Engineer: The target is a DUF4254 domain-containing protein from a Gammaproteobacteria bacterium.

Target sequence: MPASPSRFRQFRADIRRLIAEIENCMHARPQESDREYSLQVEVFEERCNHAERLAQEIAKDEQTLWGLRDGDARRLQDSLRLSLDYFRPEGRSDG

Starting nanobody: DVQLVESGGGLVQPGGSLRLSCAASGRLSRVNVLGWFRQAPGKAREFVVAIDSLGDINDAVSLEGRFTISRDNAKNTVYLQINSLRPEDTAVYYCASIDGYDDGDLPDESTYDYWGQGTLVTVSS

Modelled complex:
């Protein structure tokens, strides 16, 4: 049974919202020069690269690949939420 | 600022094929859309196709799949393959981008933040 197109489309929508919110937090917050901030930017960039690769791979054959990769997709989404937690002011969920 | 540079336009015969490229330079947000519009002489500019950074494609129904879009995120470049060219495909083709998250209507040109100068495609009879 093929995976619902709405679930994969919803996953991509959720990822777009997460990435956009993180970037807004980064731009609204003065850039720090310490090592941890630089590492977190690098971690975020790699998570974005991973999201782009995973989404494009699944899009090639969504009916087959969504069901096989949806666990990876959820873990990636969770990892982006960790980036959001870091970049939000003062550890609040809403800055 | 973002700059969009189209290339690949030219003169082709009906039934032929052409591949357009659009390179985006400058700083696009990781969430973005790259798309193509076209404007025939004396007509309004119309939506052709767009693709976001996660590979989600929206294309104009009237083009019946003759236009295939792809993108290379590492190069911030989008490609438009145009097959089975017809005289009515003669137009200036514009690359356009949406910077960041936008829940607007992708076929609506007012949604797009940046525009290229265009590349002319002429299909001679």

Analyst: Every structure and binding outcome here is a computed prediction rather than a measurement.

Engineer: The first round makes R30→N and L54→K in the binder. R30, in CDR1, forms salt bridges with target E45 and E52 and contacts E23, C48 and N49. Binder L54, in CDR2, rests against target R12, I15, R16, A51 and E52. Is the variant at least as good as the start?

Analyst: No, it is predicted to fall far short, with no reliable binding arrangement. Lost salt bridges or a lysine beside target arginines could be responsible, but the pair doesn't separate them.

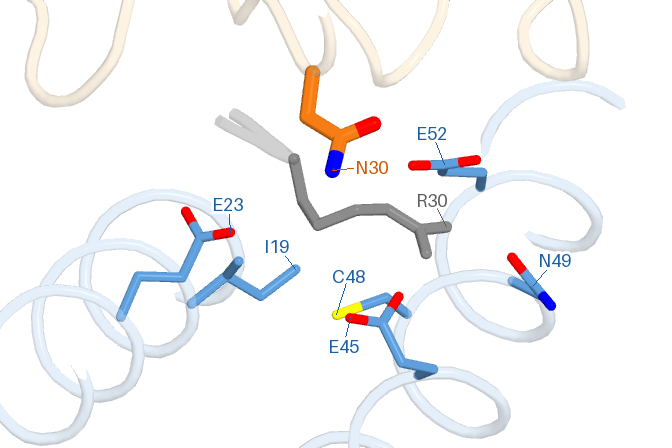
R30→N laid onto the earlier pose near target E23, E45 and E52, with the old side chain gray, the new one orange and target residues blue. Here and below, any dashes link polar atoms that lie close in one sampled model; some don't hold up in repeat predictions, and the text doesn't count them.

Engineer: L54→Y alone replaces that leucine among target R12, I15, R16, A51 and E52. Does it weaken the hold?

Analyst: Yes, the predicted hold is greatly reduced. The binder can't be placed with confidence, perhaps because tyrosine's ring is too bulky for the leucine's space.

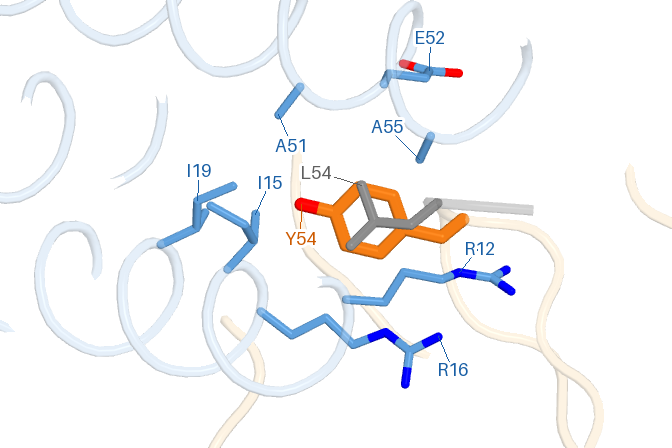
L54→Y with target R12, I15, R16, A51 and E52.

Engineer: D56→E changes a CDR2 aspartate that pairs with target R9 and R12. If I order it, should I expect better or worse binding?

Analyst: Better; predicted binding improves, and E56 is carried forward. It keeps both salt bridges and adds one to target R16. The extra methylene probably lets the same charge reach more of this arginine cluster.

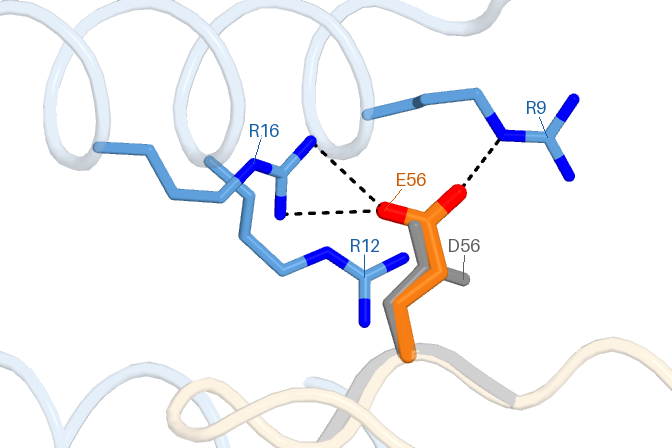
D56→E with target R9, R12 and R16.

Engineer: Next come V31→E and L54→I. V31, in CDR1, touches target R16 and I19, while the leucine now meets target R12, I15, A51, E52 and A55. Does this measure up to the best design so far?

Analyst: No, it is predicted to be far worse, and no dependable complex emerges. A charge against target I19 may be costly, or isoleucine's branching may fit poorly.

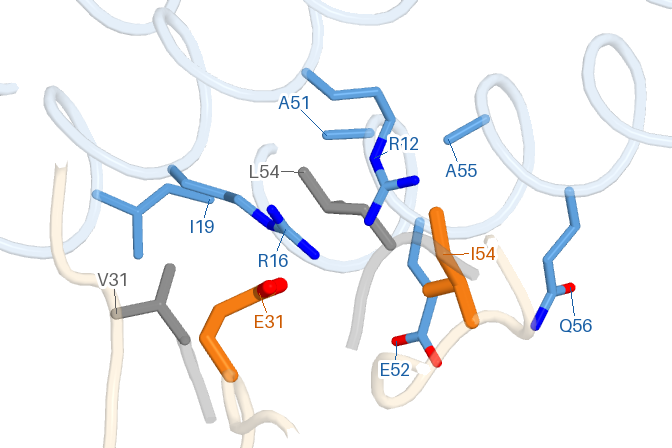
V31→E and L54→I with target R12, R16, I19 and E52.

Engineer: V33→I in CDR1 and D99→N in CDR3 replace residues with no consistent target contact. Does the grip loosen?

Analyst: No, the modelled grip becomes firmer, and both are kept. Neither new residue steadily touches the target. Binder D52 gains packing against target R16, while binder R30 loses its packing against target E23. An indirect effect on loop shape is possible, but neither substitution can take sole credit.

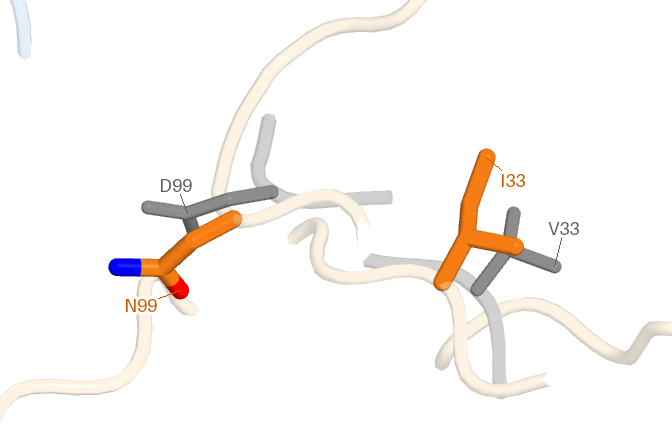
V33→I and D99→N, with no target residue near enough to draw.

Engineer: V31→I comes with E56→D. The valine lies against target R16, I19 and A20; the glutamate touches target R9 and R12 and now forms salt bridges with R9 and R16. Is binding better or worse?

Analyst: Worse; predicted binding drops sharply. Binder I31 misses target A20, and binder D56 pairs with target R12 and R16 but not R9. Binder D52 and L54 also stop packing against target R16. Either a poorer fit or a shorter reach could contribute.

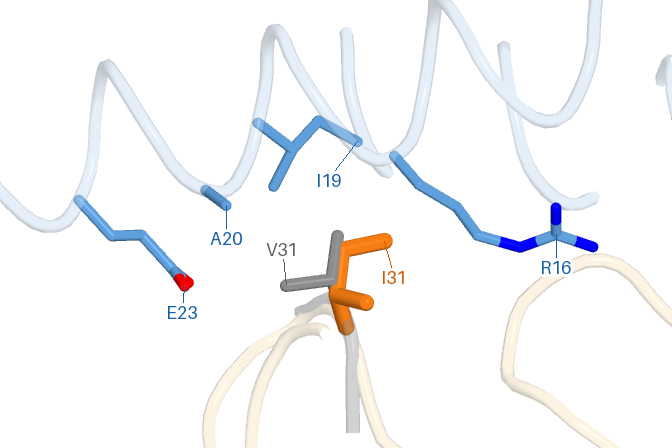
V31→I with target R16, I19, A20 and E23.

Engineer: L28→I alters a CDR1 residue with no lasting target contact. I need at least a match for the best design so far. Does it clear that bar?

Analyst: Yes, it roughly matches it in the predictions, though it isn't adopted. I28 makes no steady contact either. Binder R27 gains a hydrogen bond to target H27, without evident benefit.

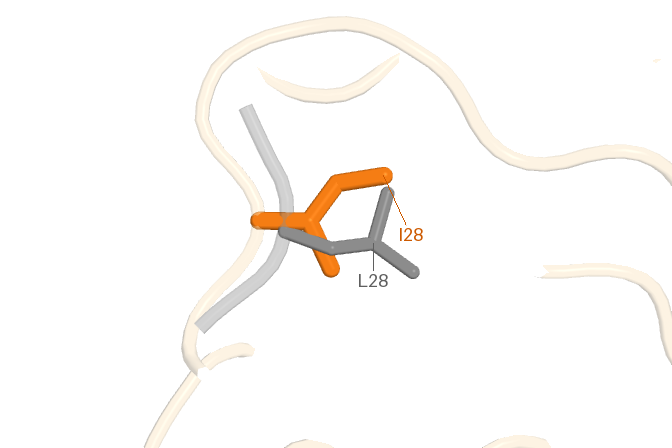
L28→I, with no target residue close enough to show.

Engineer: This round combines S29→Y, V31→Y and S53→H. S29, in CDR1, hydrogen-bonds to target E23, the valine touches target R16, I19 and A20, and CDR2's S53 grazes target E52. Is the hold reduced?

Analyst: Yes, the predicted hold is much weaker, with no convincing placement. Rings replacing three small side chains may crowd the interface, though their separate effects are unknown.

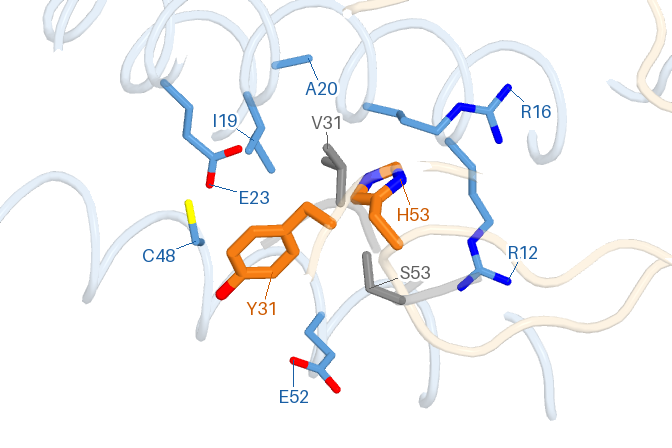
V31→Y and S53→H with target R16, I19, A20 and E52.

Engineer: D52→G removes a CDR2 side chain that lies against target R16 and forms a salt bridge with it. Would I be ordering a better or worse binder?

Analyst: Neither; predicted binding is about the same, and D52 stays. Glycine has no stable contact, binder L54 loses target R16, and binder E56 loses target R9. The aspartate's salt bridge seems dispensable, perhaps because its attraction barely repays the cost of shedding water.

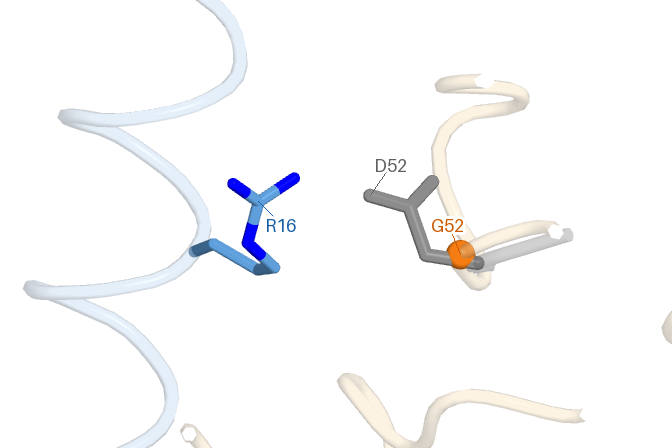
D52→G with target R16.

Engineer: L28→I returns with N58→T in CDR2 and D102→S in CDR3. None of the old residues steadily contacts the target. Does this at least equal the best design so far?

Analyst: Yes, it is predicted to surpass it, and all three are carried forward. The new residues make no steady contact either, and binder E56 loses its salt bridge to target R16. The contacts don't explain the gain.

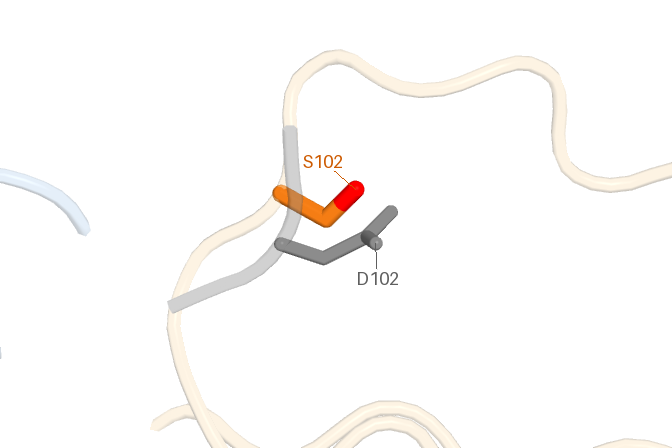
D102→S, with no target residue within drawing range.

Engineer: Now R30→N comes alone. The arginine pairs with target E45 and E52, touches C48, and hydrogen-bonds to N49 and, through the backbone, E23. Does the substitution loosen the hold?

Analyst: Yes, the computed hold is far weaker. Asparagine retains target E23 and C48 and hydrogen-bonds to E45, but both salt bridges and the N49 bond disappear. Binder D52 and E56 also lose packing against target R16 and R9, respectively. This acidic patch probably needs arginine's length and positive charge.

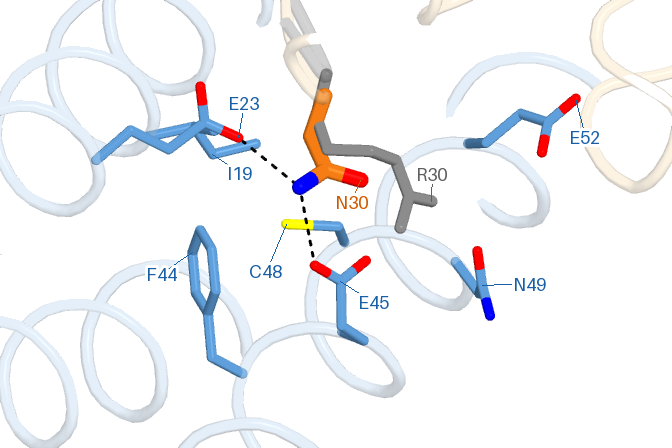
R30→N with target E23, E45, C48, N49 and E52.

Engineer: S29→N and G55→N change the serine bonded to target E23 and a CDR2 glycine that brushes target R12. Does binding improve or drop?

Analyst: It drops steeply in the predictions. Binder N29 touches target E23 without the hydrogen bond, while binder N55 gains a backbone hydrogen bond to target R12. Binder R30 regains packing on target E23, and binder E56 its bridge to target R16. Losing serine's bond or glycine's flexibility may outweigh these additions.

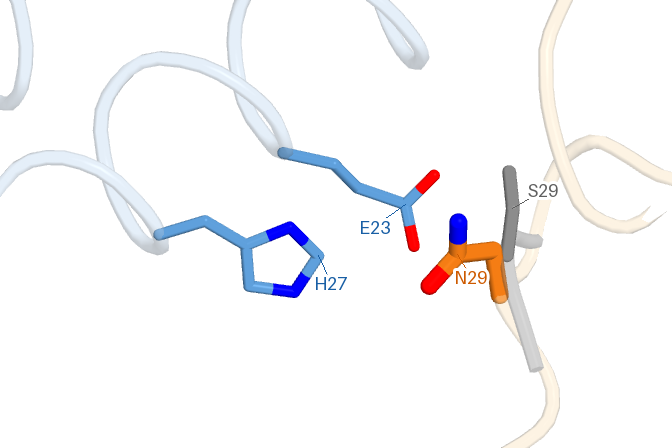
S29→N with target E23 and H27.

Engineer: V31→I by itself replaces the valine nestled against target R16, I19 and A20, now with a backbone hydrogen bond to R16. Does it keep up with the best design so far?

Analyst: No, it is predicted to fall well behind. Isoleucine still touches target R16 and I19 but loses A20 and the backbone bond, and neighboring contacts shift. The site appears too tight for even one more carbon.

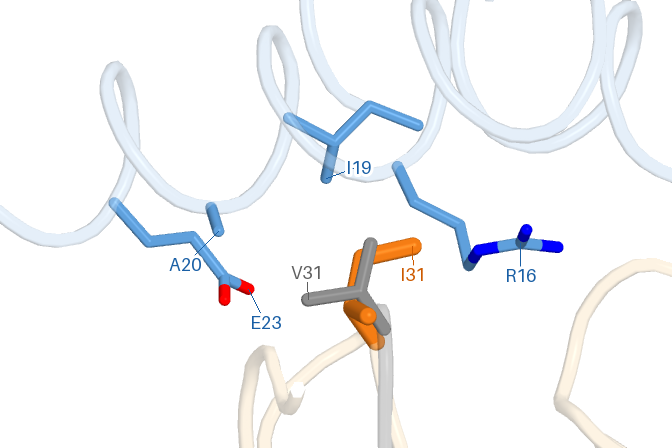
V31→I beside target R16, I19, A20 and E23.

Engineer: Next are S29→P, D52→L and Y101→S. The serine bonds to target E23 and the aspartate pairs with target R16. CDR3's Y101 lies against target R16 and R17, hydrogen-bonding to the latter. Is the grip weakened?

Analyst: Yes, the modelled grip is greatly weakened. Proline only skims target E23, leucine touches target R16 without a salt bridge, and the new serine just reaches target A20. Binder E56 trades target R9 for R16. Losing the serine's hydroxyl or the tyrosine's ring may matter, but neither is isolated.

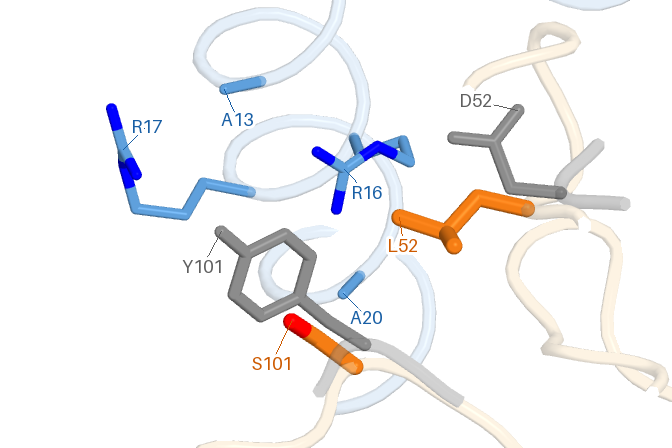
Y101→S and D52→L with target A13, R16, R17 and A20.

Engineer: S29→Y alone replaces that hydrogen-bond partner of target E23. As a candidate to order, does it bind better or worse?

Analyst: Much worse, by prediction, and no trustworthy binding arrangement appears. Tyrosine also has a hydroxyl, but its ring probably carries it too far out to substitute for serine.

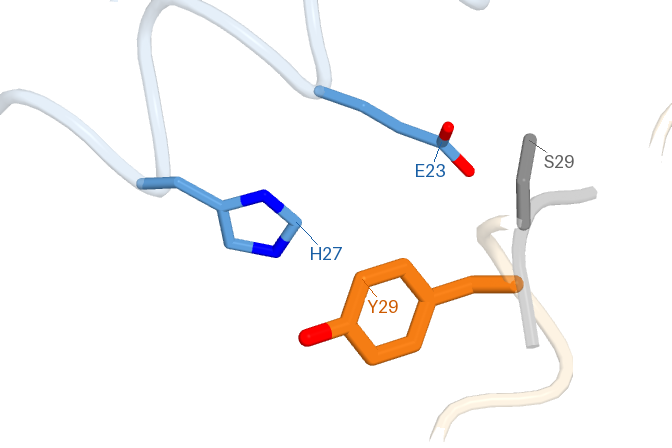
S29→Y laid onto the earlier pose, with target E23 and H27.

Engineer: R30→L, L54→F and Y101→L come together. The arginine engages target E23, E45, C48, N49 and E52; the leucine, target R12, I15, R16, A51, E52 and A55; the tyrosine, target R16 and R17. Is this as good as the best design so far?

Analyst: No, it is predicted to fall far short and can't be reliably positioned. Lost charge, added bulk and a missing ring are all plausible causes.

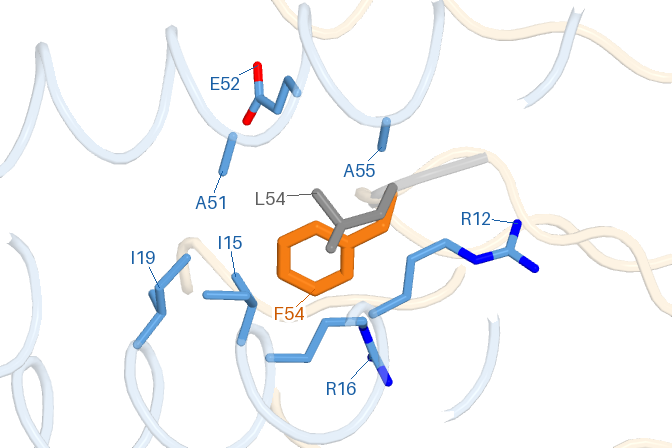
L54→F laid onto the earlier pose, with target R12, I15, R16, A51 and E52.

Engineer: D52→R reverses the charge of the aspartate paired with target R16. Does that reduce the hold?

Analyst: Yes, the expected hold is much reduced, with no credible complex. Since glycine is tolerated here, the likely cause is repulsion or crowding beside target R16, more than the missing salt bridge.

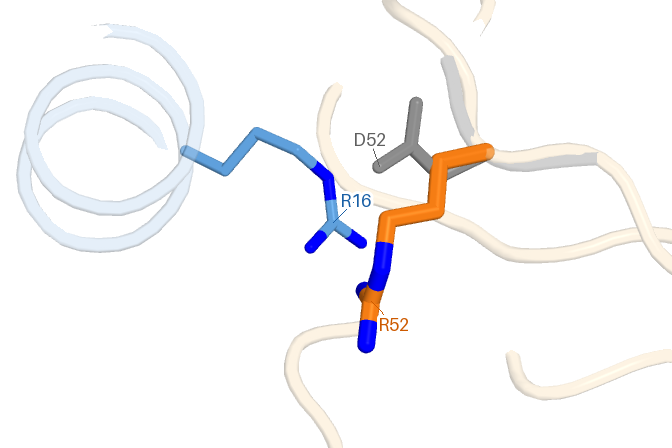
D52→R laid onto the earlier pose, with target R16.

Engineer: Which design is best overall?

Analyst: The one carrying L28→I, V33→I, D56→E, N58→T, D99→N and D102→S. It is predicted to bind far better than the start, with a confidently modelled interface in which binder I33 now touches target R16.

Final sequence: DVQLVESGGGLVQPGGSLRLSCAASGRISRVNILGWFRQAPGKAREFVVAIDSLGEITDAVSLEGRFTISRDNAKNTVYLQINSLRPEDTAVYYCASINGYSDGDLPDESTYDYWGQGTLVTVSS

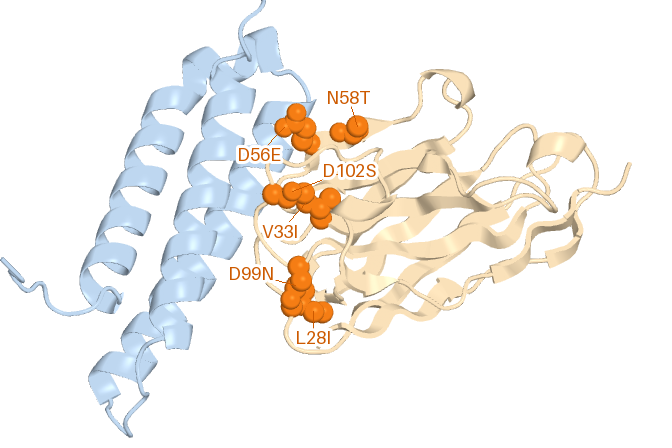
The final complex, with the target pale blue, the binder pale orange and side chains that differ from the start as orange spheres.

Engineer: What does this target want from a binder?

Analyst: The predictions favor complementary charges and closely fitted side chains along its helices. That means arginine at binder position 30 for target E45 and E52, and glutamate at 56 for target R9 and R12. They favor valine at binder position 31 against target R16, I19 and A20, leucine at 54 against target I15, A51 and A55, and serine at 29 for target E23. Binder Y101 covers target R16 and R17, and framework N73 bonds to target E52, though neither contribution is isolated.

They disfavor tyrosine at binder positions 29 or 54, asparagine at 30, even isoleucine at 31, and arginine at 52, where aspartate or glycine serves. Apart from lengthening the acid at 56, the predicted gains come from grouped substitutions outside the main contacts, with those anchors left in place.